# A nanobody interface on an archaeal ArsR family regulator

The binder covers a surface of short strands and connecting loops, bordered by a helix, on an ArsR family transcriptional regulator from Archaea. This surface combines exposed backbone with hydrophobic and charged side chains. The binder is a 124-residue nanobody that approaches mainly through its CDR2 and CDR3 loops. All structures and binding effects here, however plausible, are computed rather than measured.

Target sequence: MPIGDLDLAILSFVADNPSSTVTDAAKELFHPDDVEKLRRRDTMLRHRYKNLCVRDLLQSEKSGNRTLYSINPEKAIFGAGLQNLEIGGHKWEIPDLASDYCIVLIMDGKVEVHSLDELDLRW

Starting nanobody: QVQLQESGGGLVQAGESLRLSCAASGGTSDLYSMGWFRQAPGKEREFVASIIVSADIKYAMDFVKGRFTISRDNSKNTLYLQMNSLKPEDTAVYYCAAIGRYIITRREEHYDYWGQGTQVTVSS

The predicted pose of the binder on its target:
Amino acid sequence: MPIGDLDLAILSFVADNPSSTVTDAAKELFHPDDVEKLRRRDTMLRHRYKNLCVRDLLQSEKSGNRTLYSINPEKAIFGAGLQNLEIGGHKWEIPDLASDYCIVLIMDGKVEVHSLDELDLRW
Amino acid sequence: QVQLQESGGGLVQAGESLRLSCAASGGTSDLYSMGWFRQAPGKEREFVASIIVSADIKYAMDFVKGRFTISRDNSKNTLYLQMNSLKPEDTAVYYCAAIGRYIITRREEHYDYWGQGTQVTVSS
């Protein structure tokens, strides 16, 4: 499943809010105005969170009845003004982006670079 | 409160090496990345290199590639900058800096904590 704008928004939210829940993200990303809308967004996000964890981009930890999420700092790397990175002794050229703000994702033996400037969350 | 203290600066001749150290204390478990900046007389402060504290992930400017190596000793909360083949144009005050947010960047305005600086002077 390809990484889309919703996944990037989740990663950005979790980076800014370590040890947060899916419900926390649903509230911040969508601002639902009733419980049923919150539940619908929460359910949708839980599917994306599961996939991000399978790809090792997020890490999870149980705390009572809650699951708390954080960024895997070895796999999801936020950057500004980057031109290259050295990862495990390997030098990676970062594509020149129109944006000063990006995320580098290391997954499935590949490196993907995504701009974080304009995310489309029309879901 | 995170505090950073640089050391290892001094006067050297062109072609020689120096190793700068930056000791971090006070709340260091919250640090995500650390880096080095430098400021030559009459110039703006510029990014040199940075490292993610918990991973072997580094970013360095082209003007120092092959000559400078950034590293960290996690057991001592100490950041290093090994500077080889020094040139007169490397003369500057070198600053250690750190970020508590998940970002690696060359933008100085993103850095939360700064050291006092250590002078490096390279004579020809």
């Amino acid at each position: 499943m390809p990484i889309g704008d919703l996944d990037l928004a989740i990663l950005s939210f979790v980076a800014d809010n370590p040890s947060s829940t899916v419900t926390d993200a649903a509230k911040e990303l969508f601002h639902p105005d009733d419980v049923e809308k919150l539940r619908r967004r929460d359910t949708m996000l839980r599917h994306r969170y599961k996939n991000l964890c399978v790809r090792d981009l997020l890490q999870s930890e149980k705390s009572g009845n809650r699951t708390l999420y954080s960024i895997n700092p070895e796999k999801a790397i936020f950057g500004a003004g980057l031109q290259n990175l050295e990862i495990g002794g390997h030098k990676w050229e970062i594509p020149d982006l129109a944006s000063d703000y990006c995320i580098v994702l290391i997954m499935d033996g590949k490196v993907e670079v995504h701009s974080l400037d304009e995310l489309d969350l029309r879901w | 409160q995170v505090q950073l203290q640089e050391s290892g600066g001094g006067l050297v001749q062109a072609g020689e090496s120096l190793r700068l150290s930056c000791a971090a204390s006070g709340g260091t478990s919250d640090l995500y990345s650390m880096g080095w900046f430098r400021q030559a007389p009459g110039k703006e402060r510029e990014f040199v290199a940075s490292i993610i504290v918990s991973a072997d992930i580094k970013y360095a400017m082209d003007f120092v590639k092959g000559r400078f190596t950034i590293s960290r000793d996690n057991s001592k909360n100490t950041l290093y900058l090994q500077m080889n083949s020094l040139k007169p144009e490397d003369t500057a005050v070198y600053y250690c800096a750190a970020i508590g947010r998940y970002i690696i960047t060359r933008r100085e305005e993103h850095y939360d904590y700064w050291g006092q600086g250590t002078q490096v002077t390279v004579s020809s």

Numbering is sequential along each chain and follows no antibody scheme. Mutations are always in the binder, and each variant is compared with the incumbent, the best design up to that point.

## The central strand and its flanks

I103W and T105V are made together in CDR3. The binder's Ile103 rests against target Phe78, Gly79 and Tyr101, while Thr105 contacts target Ala80 and hydrogen-bonds to its backbone. Predicted binding moves sharply downward. No reliable bound arrangement emerges. Added bulk at 103 or the missing hydroxyl at 105 could be responsible, and this pair cannot separate them.

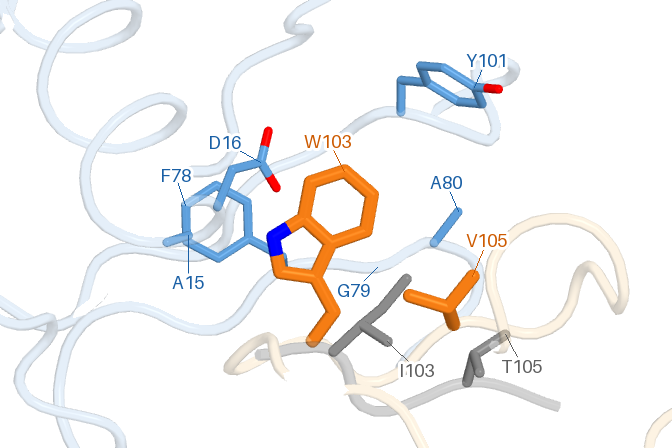
I103W and T105V near target Phe78, Gly79, Ala80 and Tyr101, with old side chains in gray, new ones in orange and target residues in blue. In every panel, a dashed line is a polar contact in that particular model; some don't hold up in repeat predictions, and the text doesn't count them.

Y59N changes a CDR2 tyrosine that hydrogen-bonds to the backbone of target Gly81 and Gln83 and lies against Leu82 and Asn84. The variant gains predicted affinity and becomes the incumbent. Asn59 keeps the Leu82 contact and the Gln83 bond, while the binder's Ala60 and Asp62 form new hydrogen bonds with target Asn84 and Gln83, respectively. In this setting, the smaller side chain may let the adjoining framework settle closer.

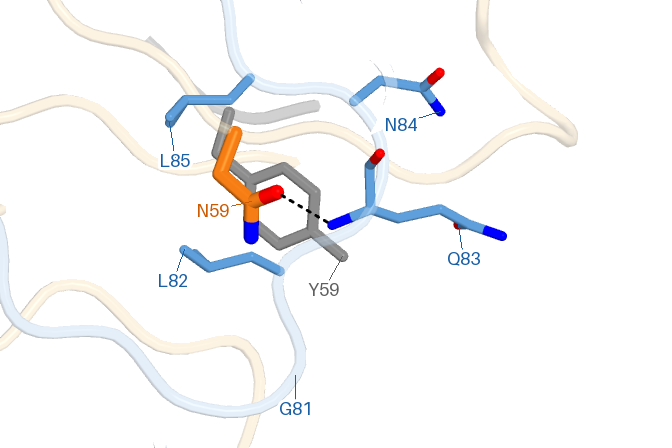
Y59N beside the target segment from Gly81 to Leu85.

I52F enlarges a CDR2 residue that sits against target Ile77. Its predicted effect is to weaken binding. Phe52 loses Ile77 and only grazes target Pro73, although binder Asn59 gains a bond to the backbone of target Asn84. The rigid ring probably fits this space less well than a branched aliphatic chain.

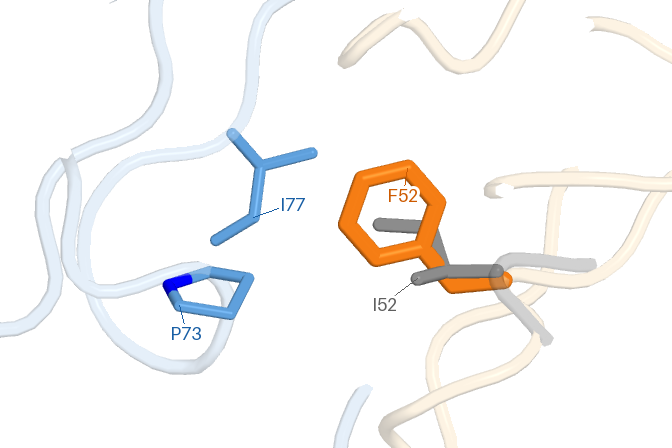
I52F with target Pro73 and Ile77.

## CDR3 along the target backbone

T105L replaces the threonine that touches target Ala80 and bonds to its backbone. The result is likely a much poorer binder than the incumbent. The complex cannot be modelled with confidence. Leucine is larger and has no hydroxyl, so it plausibly suits a close approach to polar backbone badly.

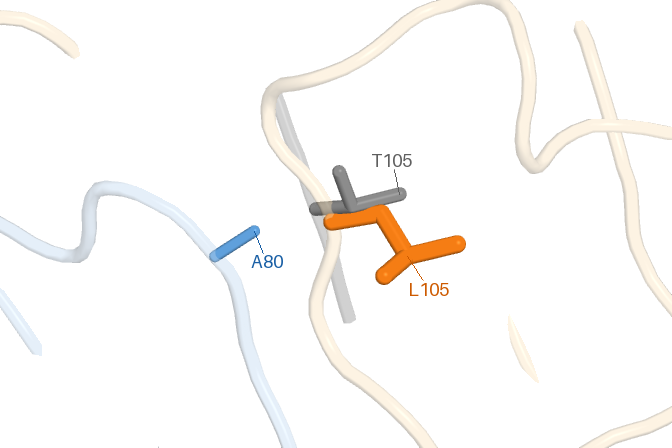
T105L next to target Ala80.

I104S alters a residue whose main chain pairs with that of target Phe78 and Ala80. The prediction marks it as a large setback for binding. Ser104 preserves the pairing, but binder Tyr102 loses target Ala15, and a new contact between binder Ile103 and target Phe78 does not compensate. Isoleucine may help by favoring an extended backbone and burying hydrophobic surface near target Leu82 and Leu85.

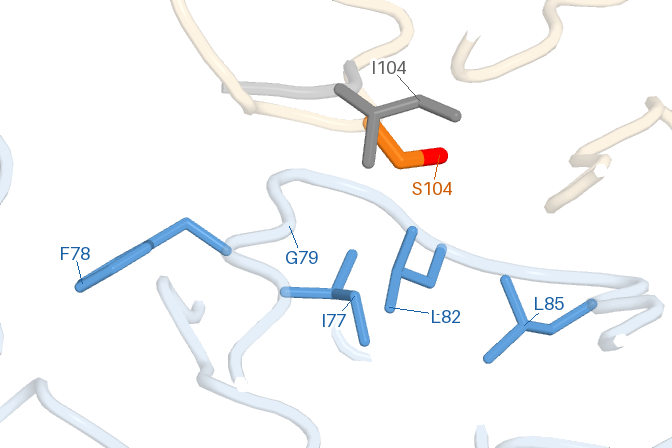
I104S among target Ile77, Phe78, Gly79, Leu82 and Leu85.

R107Y removes an arginine that contacts target Asp100 and forms a salt bridge with it. Modelled recognition of the target is better, and the variant becomes the incumbent. Tyr107 hydrogen-bonds to Asp100 and also lies across target Ala80 and Gly81. Elsewhere, binder Ala55 reaches target Glu74 and binder Asp62 loses contact with Gln83. The ring appears to cover a flat patch of small residues while its hydroxyl still satisfies the carboxylate.

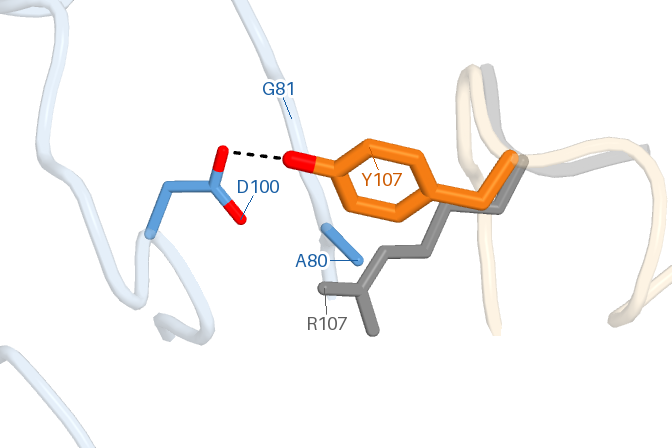
R107Y with target Ala80, Gly81 and Asp100.

R106I changes the neighboring arginine, which pairs with the backbone of target Ala80, touches and hydrogen-bonds to Gly81, and forms a salt bridge with Asp96. Predicted binding shifts in neither direction, so the incumbent stays. Ile106 retains the Ala80 pairing and Gly81 contact but loses the other interactions, and binder Thr105 loses its bond to Ala80. New contacts between binder His110 and target Tyr101 may offset these losses.

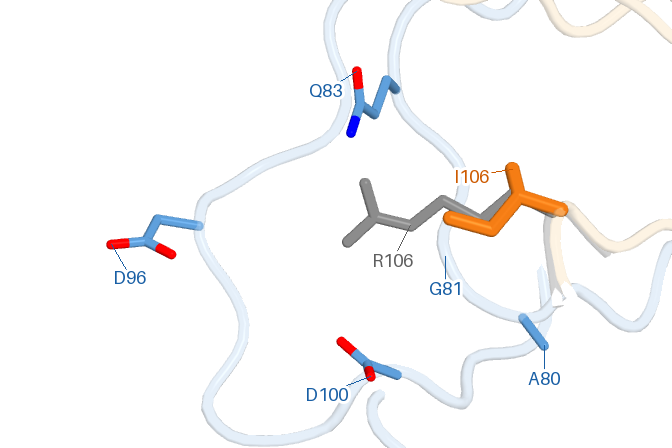
R106I near target Ala80, Gly81 and Asp96.

Y32W and I103G combine changes in CDR1, where Tyr32 touches target Pro73, and CDR3, where Ile103 touches target Gly79. The variant loses much of its predicted affinity. No dependable binding geometry is found. Tryptophan could crowd the interface, and glycine could loosen CDR3 while removing its packing, but neither effect is isolated.

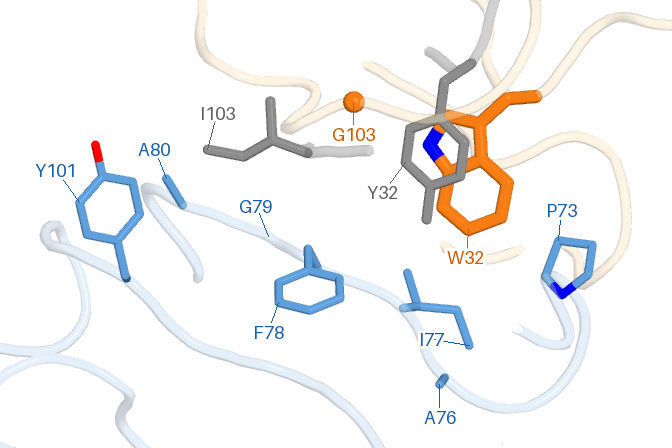
Y32W and I103G near target Pro73, Ile77, Phe78, Gly79 and Tyr101.

Y107D replaces the ring that covers target Ala80 and Gly81 and bonds to Asp100. The mutation is predicted to weaken binding. Asp107 makes only marginal contact with Ala80 and Gly81, and binder Asp56 stops packing against target Gly88. Unlike tyrosine or arginine, aspartate is short and normally cannot donate a hydrogen bond to Asp100, whose charge probably repels it.

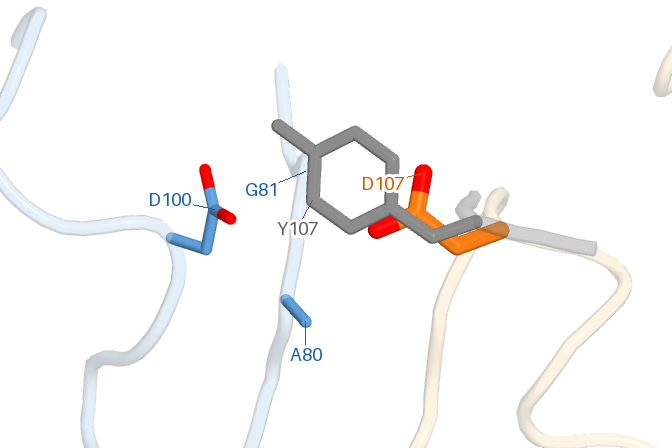
Y107D with target Ala80, Gly81 and Asp100.

## CDR2 and the target loops

N59Y restores the original tyrosine and is paired with G100T in CDR3. The binder's Asn59 touches target Leu82 and bonds to the Gln83 backbone, whereas its Gly100 has no lasting target contact. The variant is likely a better binder and becomes the incumbent. Tyr59 spans target Gly81 to Asn84, bonding to the backbone of Gly81 and Gln83. Binder Asp62 trades a bond with target Asn84 for a salt bridge with Lys91, and binder Ala60 loses its main-chain pairing with Asn84.

Thr100 makes no steady contact either, though it might stiffen CDR3. Because asparagine was favored at 59 earlier, the preference there may depend on surrounding residues, or Thr100 may supply the gain. Neither mutation can take sole credit.

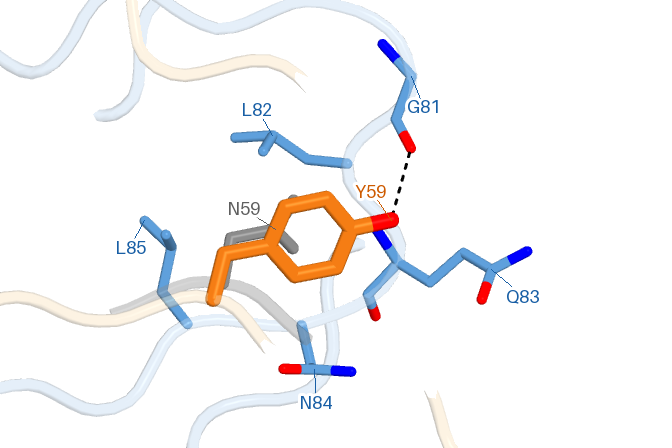
N59Y beside the target segment from Gly81 to Leu85.

S54P and D56A both lie in CDR2. Ser54 brushes target Pro73 and Glu74, and Asp56 contacts target Gly88 and pairs with its backbone. The pair counts as a large predicted loss. Pro54 sits more firmly on Pro73 and Glu74, but Ala56 loses Gly88 and only skims target Glu86. The salt bridge from binder Asp62 to target Lys91 also disappears. Either mutation could reshape the turn that presents the CDR2 backbone.

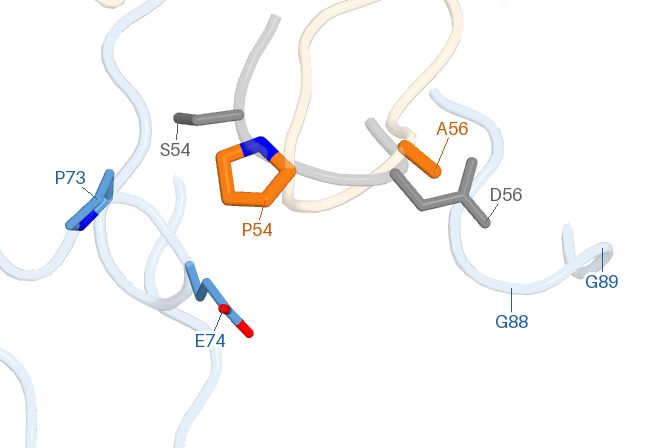
S54P and D56A with target Pro73, Glu74, Gly88 and Gly89.

## CDR1 at the edge of the interface

S29F puts a large hydrophobic ring at a position with no persistent target contact. Computed recognition is far poorer. Phe29 also stays clear of the target, yet binder Asp56, Ile57 and Tyr59 lose packing on target Gly88, Glu74 and Gly81, respectively, while CDR3 gains contacts with Pro73 and Phe78. An indirect shift in the binding arrangement is possible, but local contacts do not explain the loss.

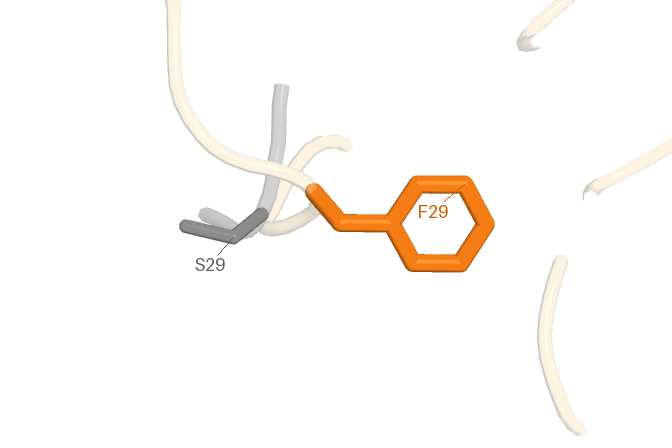
S29F with the old binder laid onto the new pose, and no target residue close enough to draw.

Y32R replaces a ring that lightly touches target Pro73, Ala76, Ile77 and Phe78. Predicted binding falls steeply. Arg32 instead grazes target Pro18, and binder Arg101 forms a salt bridge with target Asp16. Meanwhile, binder Ile52 loses target Ile77, and Asp56 loses its pairing with Gly88. Despite its light contacts, tyrosine may help seat the loops against this largely nonpolar patch.

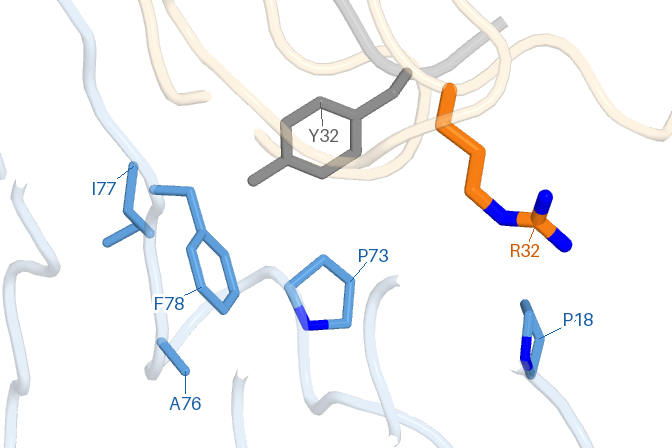
Y32R with target Pro18, Pro73, Ala76, Ile77 and Phe78.

D30S removes a negative charge from a residue that does not steadily touch the target. The variant keeps about the same predicted affinity and is not carried forward. Ser30 likewise makes no stable contact, consistent with a peripheral site that accepts either small polar residue.

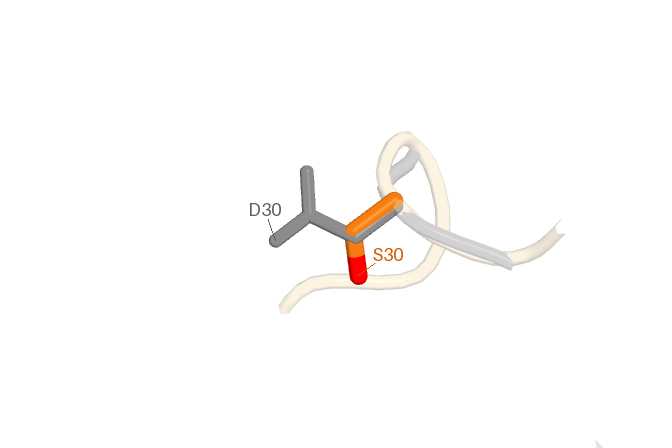
D30S, with no target residue close enough to draw.

## The three loops around the central strand

A55P in CDR2 accompanies I104F in CDR3. Ala55 touches target Glu74, while Ile104 pairs with the backbone of target Phe78 and Ala80 and rests on Leu85. Together, the mutations are expected to weaken binding greatly. Pro55 adds target Pro73, and Phe104 adds Ile77 and Leu82 while keeping the pairing. However, binder Asp56 loses target Gly88, and Ile57 loses Glu74. A constrained turn or an oversized ring could displace CDR2, outweighing the extra local packing.

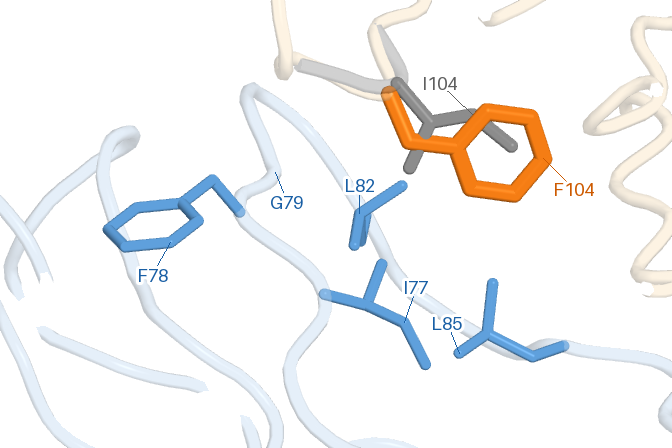
I104F among target Ile77, Phe78, Gly79, Leu82 and Leu85.

S33A removes a hydroxyl from a CDR1 residue without a consistent target contact. The variant is likely on par with the incumbent, which is retained. Ala33 forms no steady contact either, suggesting that the hydroxyl contributes little.

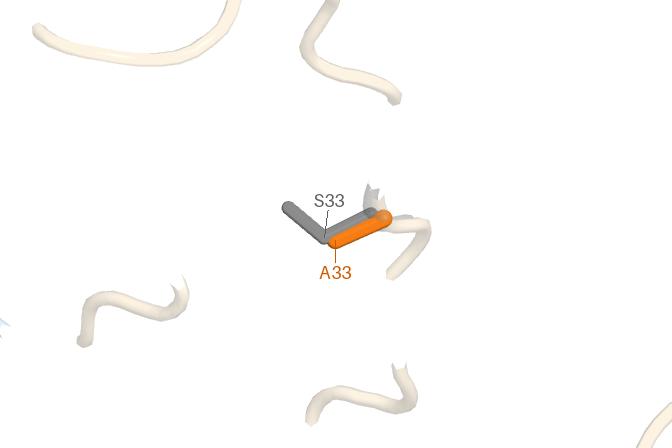
S33A, with no target residue close enough to draw.

Y102H and I103R make adjacent CDR3 positions more polar. Tyr102 lies against target Ala15, Pro18 and Ile71, and Ile103 against target Gly79 and Tyr101. The pair ranks as a major loss in predicted binding. His102 retains Ala15 and Ile71 but not Pro18, and Arg103 has only glancing contacts with target Phe78, Ala80 and Tyr101. Reduced hydrophobic packing is a likely cause, though each mutation's share is unknown.

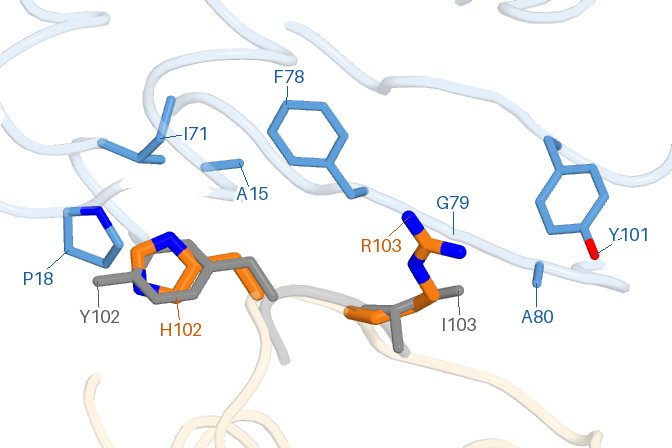
Y102H and I103R with target Ala15, Pro18, Ile71, Phe78, Gly79 and Tyr101.

T105V, now made alone, swaps a methyl for the hydroxyl of the threonine that contacts and bonds to target Ala80. Modelled recognition is much poorer. Val105 still touches Ala80 but loses the hydrogen bond, and binder Tyr59, Ala60 and Asp62 lose interactions with target Gly81, Asn84 and Lys91, respectively. Since valine nearly matches threonine in shape, the hydroxyl appears important, as T105L also suggests. It may additionally organize the loop, because R106I loses the same bond without a net penalty.

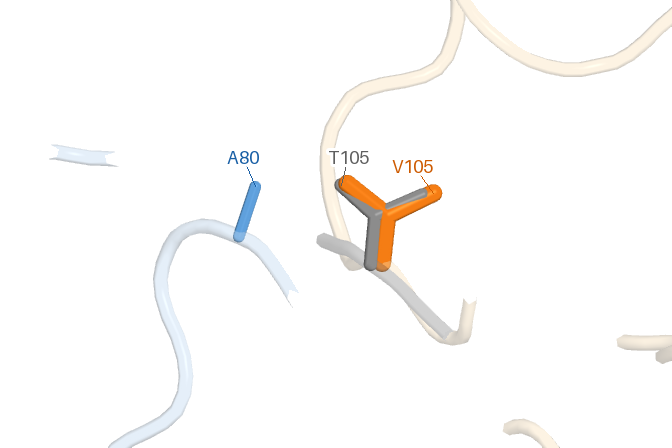
T105V next to target Ala80.

## The interface as a whole

The best design is the N59Y and G100T variant, which also carries R107Y. With position 59 back to tyrosine, it differs from the start only by G100T and R107Y. Its predicted binding is far better than that of the starting nanobody, and its interface is modelled with confidence.

Final nanobody: QVQLQESGGGLVQAGESLRLSCAASGGTSDLYSMGWFRQAPGKEREFVASIIVSADIKYAMDFVKGRFTISRDNSKNTLYLQMNSLKPEDTAVYYCAAITRYIITRYEEHYDYWGQGTQVTVSS

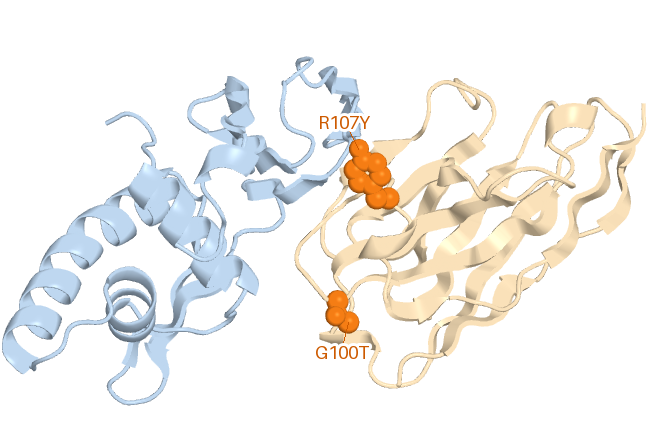
The whole final complex, with the target in pale blue, the binder in pale orange and side chains that differ from the start as orange spheres.

The predictions favor a binder that pairs with exposed target backbone through two loops. In CDR3, positions 104 and 106 engage target Phe78 and Ala80, while in CDR2, positions 56 and 58 engage target Gly88 and Glu86. Around this scaffold, they favor isoleucine at binder positions 52 and 104, threonine at 105, and tyrosine at 32. At 107, they favor a ring that covers target Ala80 and Gly81 and donates a hydrogen bond to Asp100.

The binder's Tyr102 and Ile103 supply hydrophobic packing and appear worth keeping, although both are changed only in pairs. Position 59 accommodates tyrosine or asparagine, with tyrosine and Thr100 together in the best design. Positions 30, 33 and 106 tolerate the substitutions tried.

The predictions disfavor an acid at 107, a purely hydrophobic residue at 105, serine at 104, arginine at 32, and phenylalanine at 29 or 52. Prolines in the CDR2 turn also warrant caution, though the evidence comes only from paired mutations. Extra local contacts are not expected to help when the CDR2 backbone loses its hold on the target.